# Reading an interface on the DNA polymerase III epsilon-subunit exonuclease, one substitution at a time

The surface that this binder covers is mostly nonpolar. Valines, isoleucines and leucines from the target's strands and helices form a broad greasy patch, joined by two phenylalanines. Acidic side chains interrupt it, and a loop contributes a histidine. A binder here has to cover the greasy area while answering the charges around it.

The target is an exonuclease from Actinomycetes, a DNA polymerase III epsilon subunit family domain protein; epsilon subunits are best known for proofreading newly copied DNA. The sequence shown may be only one domain of the protein.

Target sequence: MSPQSPPNAQLSFDELDTPLRDTTFVVVDLETTGSAPGEDAITEIGAVKIRGGEVIGELSTLVDPGRSMPPYIVELTGITSAMLIGAPRIERVLPSFLEFARGAVLVAHNAPFDIGFLKAATARCELPWPPFQVLCTVKLARRVLGRDEAPR

The binder is a 70-residue helical minibinder.

Starting design: SFGFALLASSDFKRKYRGLSPEQRRRILRQAVKAAKSDDPDRQLFGMIVIAEIAIRDIELVREVLEELRQ

The predicted pose of the binder on its target:
């Protein structure tokens, strides 16, 4: 087993080697059938690629999770089992997502959650997990708000 | 800013869904302003707010970015 991606398991802004204008970010958001990456499945992937303040790509798809939708998940997400009829399976979607995100810094609102599901899915699909740099939007927001430039 | 506070919230998805189109445009304009600031952390944060909104409402983002591209 390869080691964890050593160069930035938790990316800091000061650790970007490339100027911000030249860095490509892929912001990803998942919907799932539950909260456990090892047991639950992805049912929607949304992603936007951005560089230099410009949106340069978009990927959005429902994913057939291979199981019925729990009622509380339908309530939270609005994704019903009927909507998932004909949706592609994760095995077809995941390679497209990985190619879409190739070379970008992955950004997620709660990165351990979203990245955990993506890693679990890549493992189940027998695909290697690329050595993505990862940025958590919640940690960024808290760092910026906590760093408040106003005097104490 | 309002955009920064929204992203720090554990309820971001739910709170965003409850915003009016005008409130969404206001957040987005604030994000563009942040993206143009001299502070690299604010620049990055502004870009990410733009992308987070674009996941949910790409047409709104395209409209606002075009509007502000003077």
């Amino acid at each position: 087993m390869s080691p964890q991606s050593p160069p930035n398991a938790q990316l800091s802004f000061d650790e970007l080697d490339t100027p911000l204008r030249d860095t490509t970010f892929v912001v990803v958001d998942l919907e799932t059938t539950g909260s456990a990456p090892g047991e639950d499945a992805i049912t929607e992937i949304g992603a936007v690629k951005i560089r230099g303040g410009e949106v340069i790509g978009e990927l959005s798809t429902l994913v057939d999770p291979g199981r019925s939708m729990p009622p509380y998940i339908v309530e939270l997400t609005g994704i019903t089992s009927a909507m998932l009829i004909g949706a592609p399976r994760i095995e077809r979607v995941l390679p497209s997502f990985l190619e879409f995100a190739r070379g970008a810094v992955l950004v997620a609102h709660n990165a351990p959650f979203d990245i955990g599901f993506l890693k679990a899915a890549t493992a189940r699909c027998e695909l290697p997990w690329p050595p993505f740099q990862v940025l958590c939007t919640v940690k960024l927001a808290r760092r910026v708000l906590g760093r408040d430039e106003a005097p104490r | 800013s309002f955009g920064f506070a929204l992203l720090a919230s554990s309820d971001f998805k739910r709170k965003y869904r409850g915003l009016s189109p005008e409130q969404r445009r206001r957040i987005l304009r604030q994000a563009v302003k942040a993206a143009k600031s001299d502070d690299p952390d604010r620049q990055l944060f502004g870009m990410i707010v733009i992308a987070e909104i674009a996941i949910r409402d790409i047409e709104l983002v395209r409209e606002v970015l075009e509007e502000l591209r003077q």

In the starting model, helix 4 of the binder does most of the covering. Its Leu44, Ile48 and Ile55 lie on the target's nonpolar residues, while Arg56 forms a salt bridge with target Asp29. From helix 2, Lys13 pairs with target Asp29 and Glu31. Helix 1 and the loop after it reach target His109 through the backbones of Leu7 and Ser9.

Each trial below changes the parent, meaning the best design so far, and a substitution is carried forward only if the new design replaces that parent. Structures and outcomes alike are computed: every change in binding described here is a prediction, not a measurement.

## Trial 1: p.Ala51Ile

The first parent was the starting design. Its Ala51, in the middle of helix 4, rested its small side chain against target Val27. The substitution kept the position nonpolar but made the side chain much bulkier.

The new design underperformed the parent in silico by a wide margin, so Ala51 stayed. The model gave Ile51 no dependable placement against the target. A likely reason is size: there may be too little room here for a large side chain.

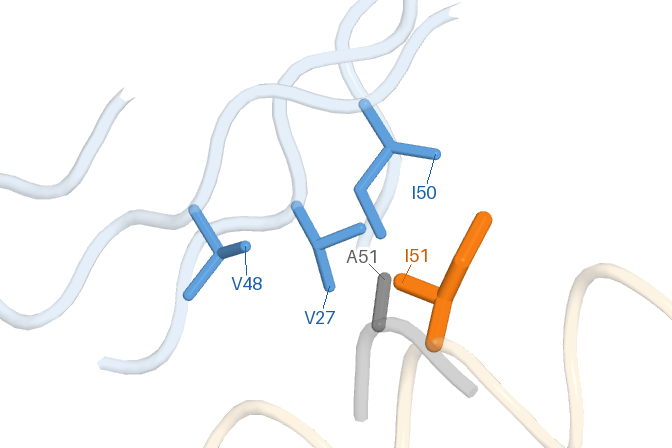
Close-up of p.Ala51Ile near target Val27, Val48 and Ile50, with the old side chain in gray, the new one in orange and the target residues in blue. In every panel, a dashed line is a polar contact in that particular model; only those that persist from model to model count as bonds in the text.

## Trial 2: p.Ala51Gly

The same residue was changed again, this time to glycine, which gave up even the methyl group that had met target Val27.

Predicted affinity was higher than the parent's, and p.Ala51Gly was carried forward. Gly51 made only slight contact with target Val27, Val48 and Ile50. Elsewhere, Ala8 gained contact with target Ala141, while Asp39 and Asp41 lost their salt bridges with target Arg147 and binder Ile50 lost its packing on target Ile50. The gain therefore cannot be read from a contact tally. Together with the isoleucine result, it suggests that a small residue suits this tight spot.

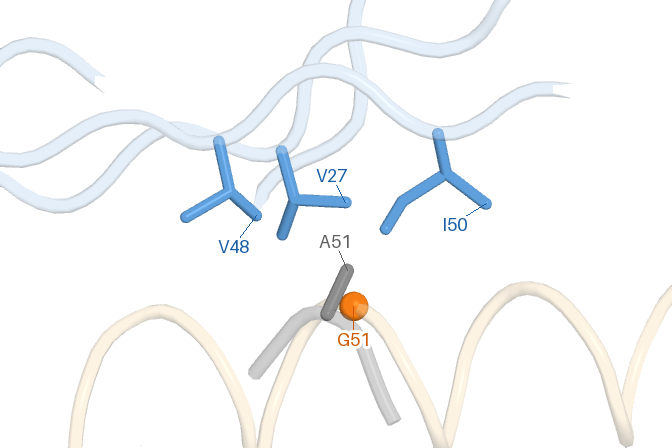
Close-up of p.Ala51Gly beside target Val27, Val48 and Ile50.

## Trial 3: p.Glu52Ala

In the new parent, Glu52 on helix 4 was busy. It lay against target Val27, His109 and Thr137, and its side chain hydrogen-bonded to Thr137 and to the backbone of His109. Alanine removed both the charge and most of the length.

The design underperformed in silico, and the parent was kept. Ala52 only grazed target Val27, and Ala8 lost its contact with target Ala141. The loss of the polar side chain's hydrogen bonds probably contributed.

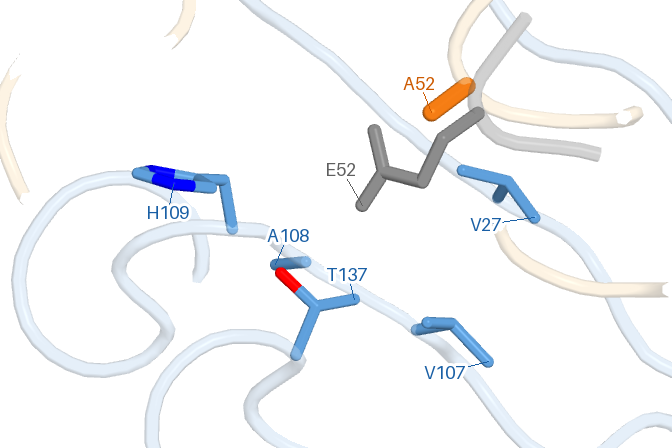
Close-up of p.Glu52Ala among target Val27, Val107, Ala108, His109 and Thr137.

## Trial 4: p.Leu44Asn + p.Ile48Leu + p.Ala54Gly

Three helix 4 residues changed together. Leu44 had been buried against target Phe13, Leu20, Phe25, Leu135 and Leu140; Ile48 had covered Val107, Thr137 and Leu140; Ala54 had touched Val48.

Predicted affinity was far lower, and none of the three was kept. All the new side chains lacked a reliable position in the model. Polar asparagine is a poor match for the nonpolar residues around position 44, which may explain much of the drop, but the trial cannot separate it from the other two substitutions.

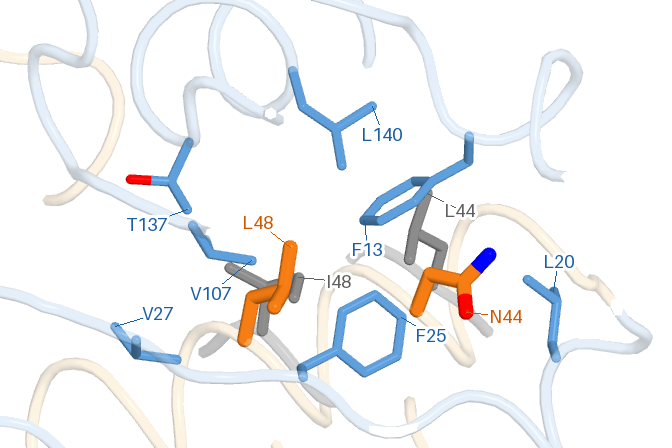
Close-up of p.Leu44Asn and p.Ile48Leu facing target Phe13, Leu20, Phe25, Val27, Val107, Thr137 and Leu140.

## Trial 5: p.Leu44Lys + p.Glu52Asp + p.Ile55Glu

Leu44 changed again, now to a positively charged residue. Glu52, with its hydrogen bonds to target His109 and Thr137, was shortened to aspartate. Ile55, which had packed on target Val27, Val28, Asp29, Ala47 and Val48, became an acid.

This combination fell far behind the parent in silico and was dropped. None of the three new residues could be placed with confidence. Two charges had been put where nonpolar side chains met a largely nonpolar surface, a plausible cause, though the share of each substitution is unknown.

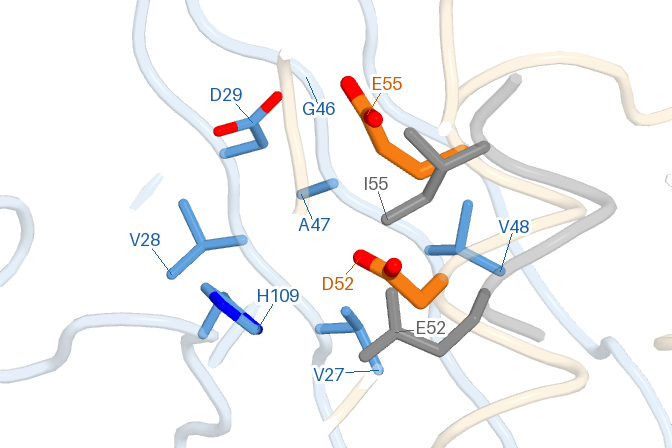
Close-up of p.Ile55Glu and p.Glu52Asp with target Val27, Val28, Asp29, Gly46, Ala47, Val48 and His109.

## Trial 6: p.Leu65His

Leu65, on helix 5, made only light contact with target Gly53, Glu54 and Val55. Histidine offered a polar ring in its place.

Predicted affinity was essentially unchanged, so the parent remained. The side chain of His65 formed a hydrogen bond to the backbone of target Gly53. That one new bond evidently did little for the prediction, perhaps because it replaced some nonpolar contact.

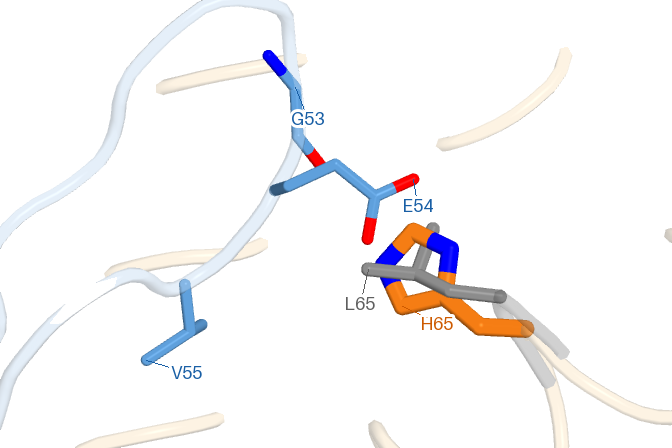
Close-up of p.Leu65His near target Gly53, Glu54 and Val55.

## Trial 7: p.Asp41Asn + p.Ile48Glu + p.Arg69Lys

Asp41, on helix 4, had been in slight contact with target Phe13 and Val144. Ile48 covered Val107, Thr137 and Leu140, and Arg69 on helix 5 held a salt bridge with target Glu54. The substitutions neutralized the first, put an acid at the second and kept the positive charge of the third.

The design ranked far below the parent, which was retained. Asn41 actually gained ground, packing on target Phe13 and hydrogen-bonding to Arg147. Glu48 still lay against the same three target residues, while Lys69 barely met Glu54. A charge held against nonpolar Val107 and Leu140 is the likeliest problem, although the three changes were not tested apart here.

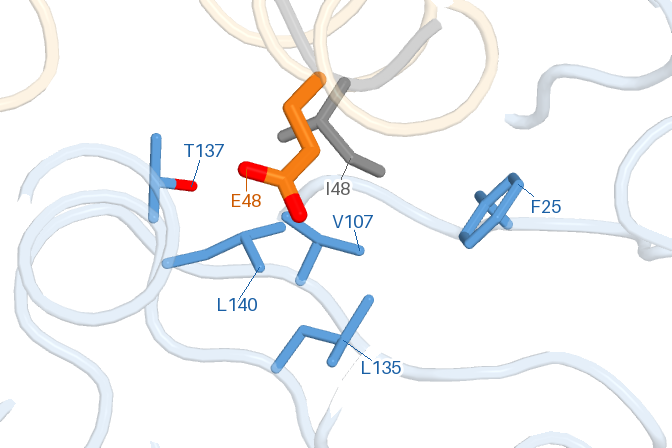
Close-up of p.Ile48Glu against target Phe25, Val107, Leu135, Thr137 and Leu140.

## Trial 8: p.Glu52Asp

Here the aspartate was tried alone. Glu52 still had its packing on target Val27, His109 and Thr137 and its two hydrogen bonds; the substitution kept the negative charge but shortened the side chain.

Predicted affinity was lower, and Glu52 stayed. Asp52 touched Val27 and His109 only lightly and made neither hydrogen bond, while Leu7 lost its packing on target Thr137. Since the charge was unchanged, reach appears to matter at this position.

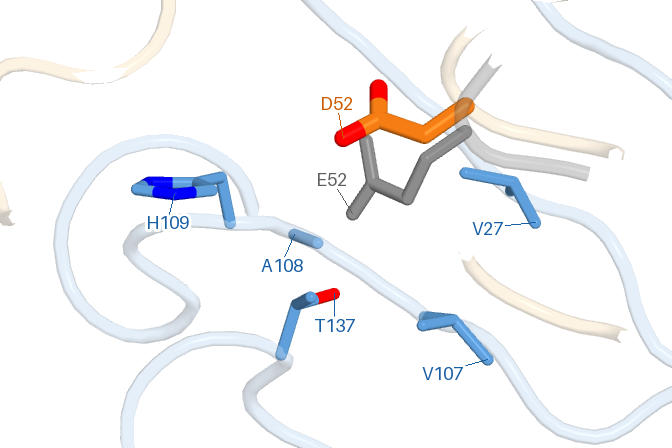
Close-up of p.Glu52Asp with target Val27, Val107, Ala108, His109 and Thr137.

## Trial 9: p.Ile50Ala

Binder Ile50, on helix 4, had little to do with the target in the parent, just brushing its Ile50 and Gly53. Alanine trimmed the side chain but left it nonpolar.

Even so, the design underperformed by a large margin and was not adopted. Ala50 had no lasting contact with the target, and Pro40 began to pack on target Phe13. Such slight lost contacts do not explain so large a drop, and the cause remains open.

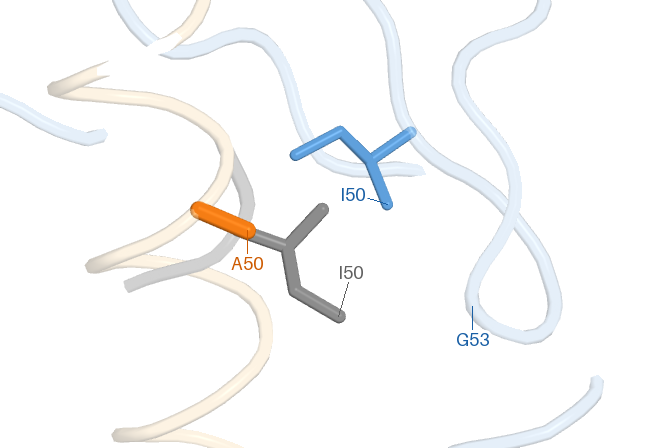
Close-up of p.Ile50Ala near target Ile50 and Gly53.

## Trial 10: p.Ser10Met

Ser10, in the loop after helix 1, made slight contact with target Arg142. Methionine is longer and nonpolar.

The outcome was a near tie, and the parent was kept. Met10 packed on target Asn110 and Val138, but Ala8 lost its contact with target Ala141. The gain and the loss may have roughly offset each other.

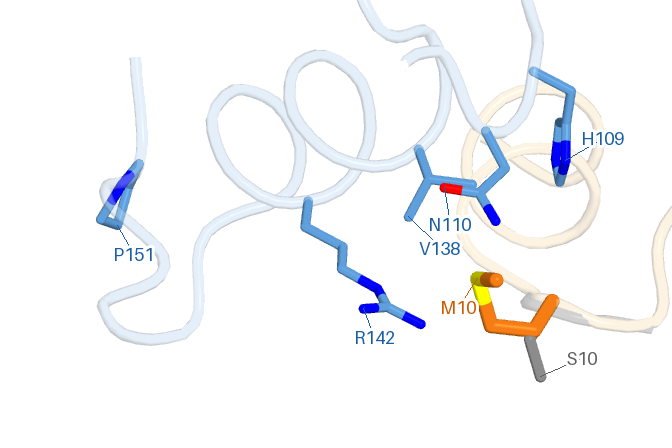
Close-up of p.Ser10Met with target His109, Asn110, Val138, Arg142 and Pro151.

## Trial 11: p.Leu7His

Leu7, on helix 1, did two jobs: its backbone hydrogen-bonded to target His109, and it packed on Thr137. Histidine brought a polar ring to the position.

In silico the two designs were about level, and Leu7 remained. His7 only skimmed target His109, Thr137, Val138 and Ala141. Asp39 and Asp41 regained salt bridges with target Arg147 and Pro40 packed on Phe13, whereas Arg62 lost its salt bridge with Glu58. These shifts elsewhere may have made up for the weaker contact at position 7.

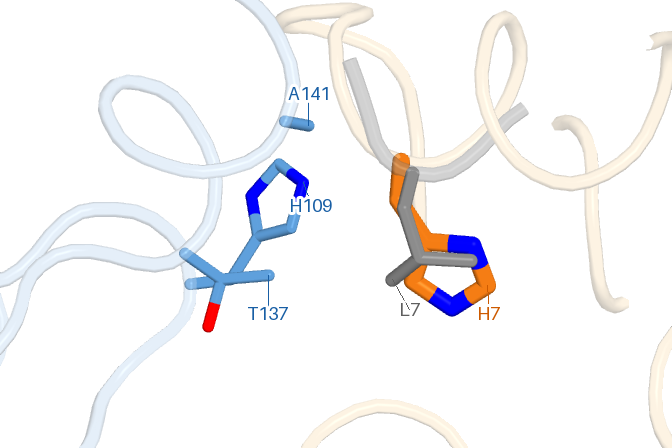
Close-up of p.Leu7His beside target His109, Thr137 and Ala141.

## Trial 12: p.Ala5Met + p.Lys13Leu + p.Lys15Gly

Ala5, on helix 1, lightly touched target Leu145. On helix 2, Lys13 formed salt bridges with target Asp29 and Glu31, and Lys15 came near Arg152. The substitutions enlarged the first residue and removed both positive charges.

Predicted affinity fell far below the parent's, so all three were set aside. Leu13 merely grazed the two acids, and Met5 and Gly15 had no stable contact. New salt bridges from Asp39 and Asp41 to target Arg147, and from Arg42 to Asp148, did not rescue the design. Losing the positive charge opposite Asp29 and Glu31 probably hurt, but the trial does not isolate it.

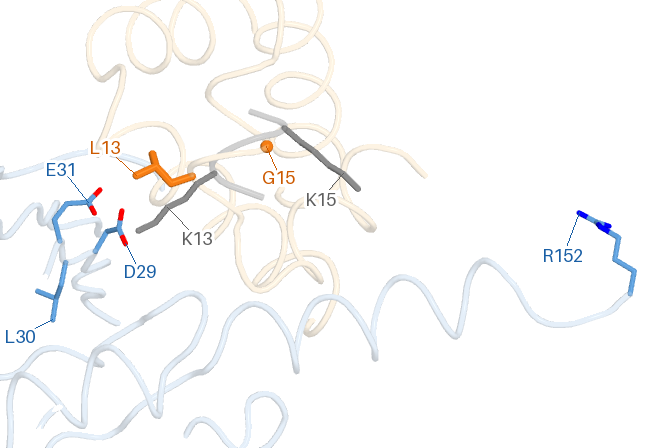
Close-up of p.Lys13Leu and p.Lys15Gly with target Asp29, Leu30, Glu31 and Arg152.

## Trial 13: p.Leu7Phe

Position 7 changed once more. Leu7, still bonded through its backbone to target His109 and packed on Thr137, gave way to a larger side chain that was aromatic and fully nonpolar.

This design outperformed the parent in silico, and p.Leu7Phe joined p.Ala51Gly in the new parent. Phe7 kept the same backbone hydrogen bond and the same packing, so the listed contacts do not account for the gain. The larger nonpolar ring may simply cover more surface.

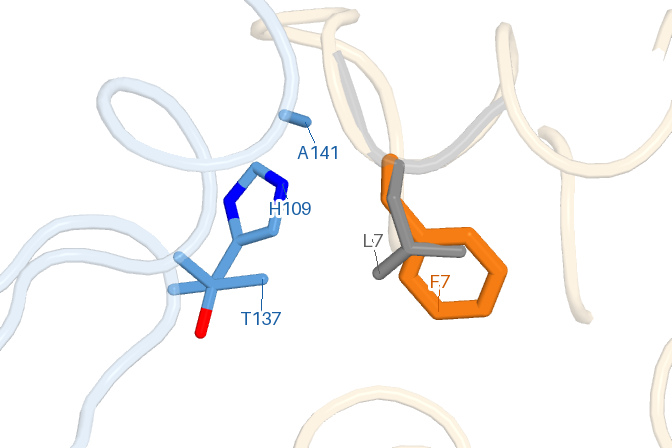
Close-up of p.Leu7Phe near target His109, Thr137 and Ala141.

## Trial 14: p.Ile58Met

Ile58, on helix 5, packed on target Val55. Methionine exchanged a branched nonpolar side chain for a longer, flexible one.

There was no real difference in predicted affinity, and Ile58 was retained. Met58 reached target Val48 and Glu58 as well as Val55. One nonpolar side chain seems to serve about as well as the other here.

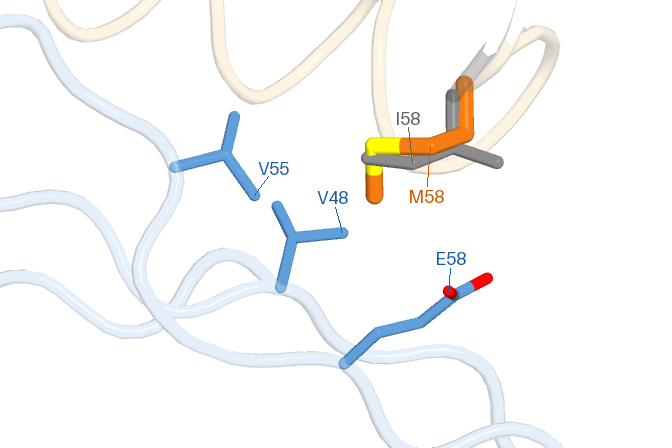
Close-up of p.Ile58Met with target Val48, Val55 and Glu58.

## Trial 15: p.Phe12Trp + p.Lys13Arg + p.Glu52His

Phe12, on helix 2, packed on target His109. Its neighbor Lys13 held salt bridges with target Asp29 and Glu31 and a side-chain hydrogen bond to the backbone of Leu30. Glu52 kept its contacts with Val27, His109 and Thr137. The first two substitutions preserved aromatic and positive character; the third replaced an acid with a polar ring.

Predicted affinity was higher, and all three substitutions entered the parent. Trp12 stayed on His109. Arg13 kept both salt bridges and packed on Asp29, though without the bond to Leu30. His52 added contact with Ala108 and kept its hydrogen bond to Thr137, but not the one to His109. A few contacts were lost elsewhere, including that of Ile48 with target Phe25. Keeping suitable chemistry at all three positions may have helped; which substitution mattered most is unknown.

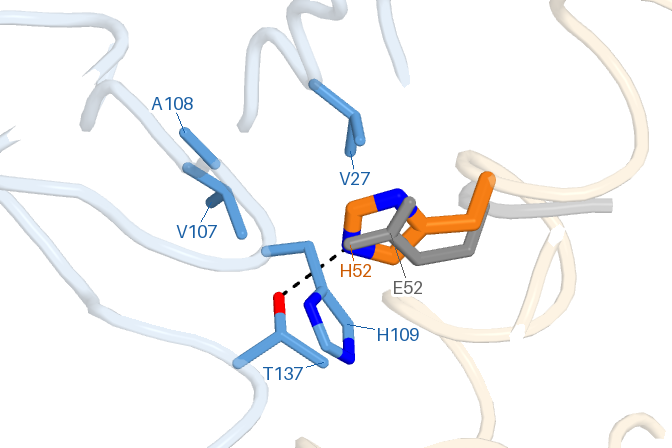
Close-up of p.Glu52His among target Val27, Val107, Ala108, His109 and Thr137.

## Trial 16: p.Phe4Ile

Phe4, near the start of helix 1, packed on target Leu145. Isoleucine kept the position nonpolar without the ring.

The result matched the parent closely, and Phe4 stayed. Ile4 packed on target Val144 as well as Leu145, so an aromatic ring does not seem essential here.

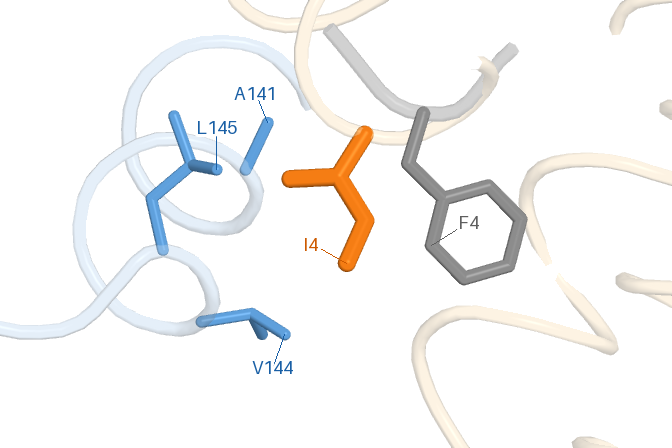
Close-up of p.Phe4Ile with target Ala141, Val144 and Leu145.

## Trial 17: p.Phe4Asn

The same phenylalanine, still resting on target Leu145, was next replaced by a polar residue.

Again the prediction hardly moved, and the parent was unchanged. Asn4 kept contact with Leu145 and hydrogen-bonded to target Asp148, while Ala8 regained its contact with Ala141. The new polar contact may have compensated for the smaller nonpolar surface.

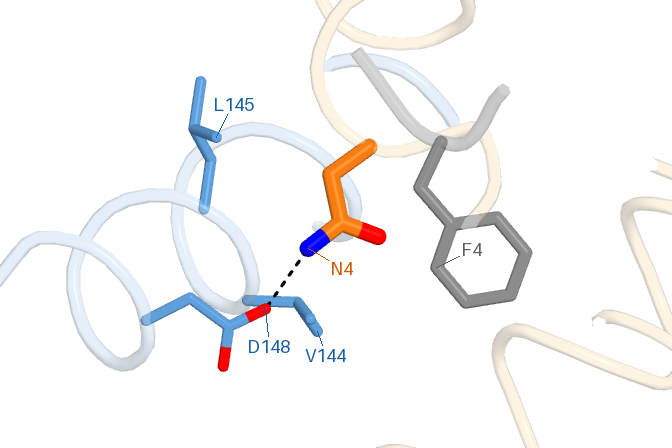
Close-up of p.Phe4Asn near target Val144, Leu145 and Asp148.

## Trial 18: p.Arg69Lys

Arg69, close to the end of helix 5, formed a salt bridge with target Glu54. Lysine, seen earlier in a combination, was now tested alone.

Predicted affinity stayed about the same, and Arg69 was kept. Lys69 made only faint contact with Glu54, so this salt bridge appears to contribute little to the prediction.

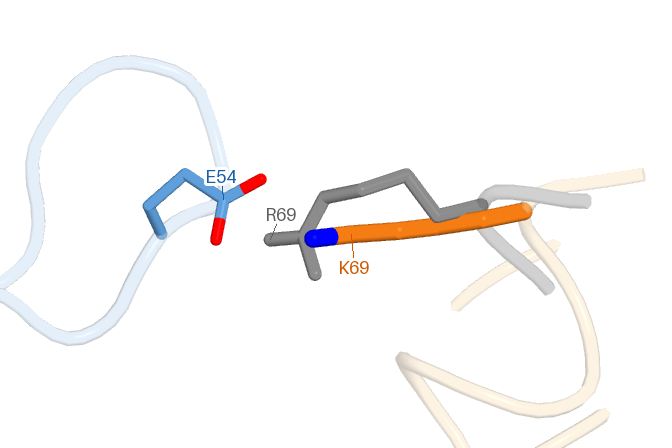
Close-up of p.Arg69Lys beside target Glu54.

## The final design

The overall best was the parent formed in trial 15. It carries p.Leu7Phe + p.Phe12Trp + p.Lys13Arg + p.Ala51Gly + p.Glu52His, and it outperformed the starting design in silico by a large margin, with a confidently modelled interface.

Final design: SFGFALFASSDWRRKYRGLSPEQRRRILRQAVKAAKSDDPDRQLFGMIVIGHIAIRDIELVREVLEELRQ

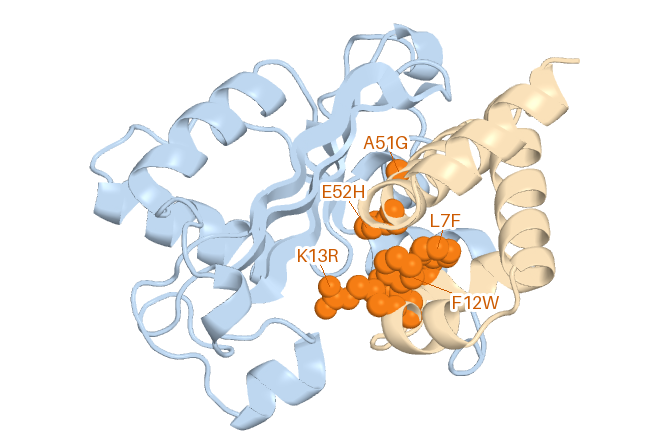
The whole final complex, with the target in pale blue, the binder in pale orange and the side chains that differ from the starting design as orange spheres.

## What this target wants from a binder

The predictions favor a helix whose nonpolar face covers the target's greasy patch. In this binder, Leu44, Ile48 and Ile55 carry that role. Polar or charged replacements there appeared only in combinations that fared far worse, so avoiding them is sensible advice rather than an isolated result. Position 51 is clearer: glycine was favored over alanine, and bulky isoleucine was strongly disfavored.

Position 52 needs a side chain that can reach target His109 and Thr137. Alanine and aspartate each did worse than glutamate when tested alone; histidine came with a gain, but alongside two other substitutions. At position 7, phenylalanine was favored over leucine, while histidine brought no benefit.

Opposite target Asp29 and Glu31, position 13 should probably be positively charged. Arginine was part of a better combination and leucine part of a much worse one. Arg56 also pairs with these acids in the final model, but it was never varied. An aromatic residue at position 12 sits well on His109, although tryptophan's own effect is unresolved.

Positions 4, 10, 58, 65 and 69 tolerated the substitutions tried, so they look like poor places to seek large gains. Ile50 is a caution: it hardly touches the target, yet trimming it to alanine was strongly disfavored. Few contacts do not make a residue safe to change.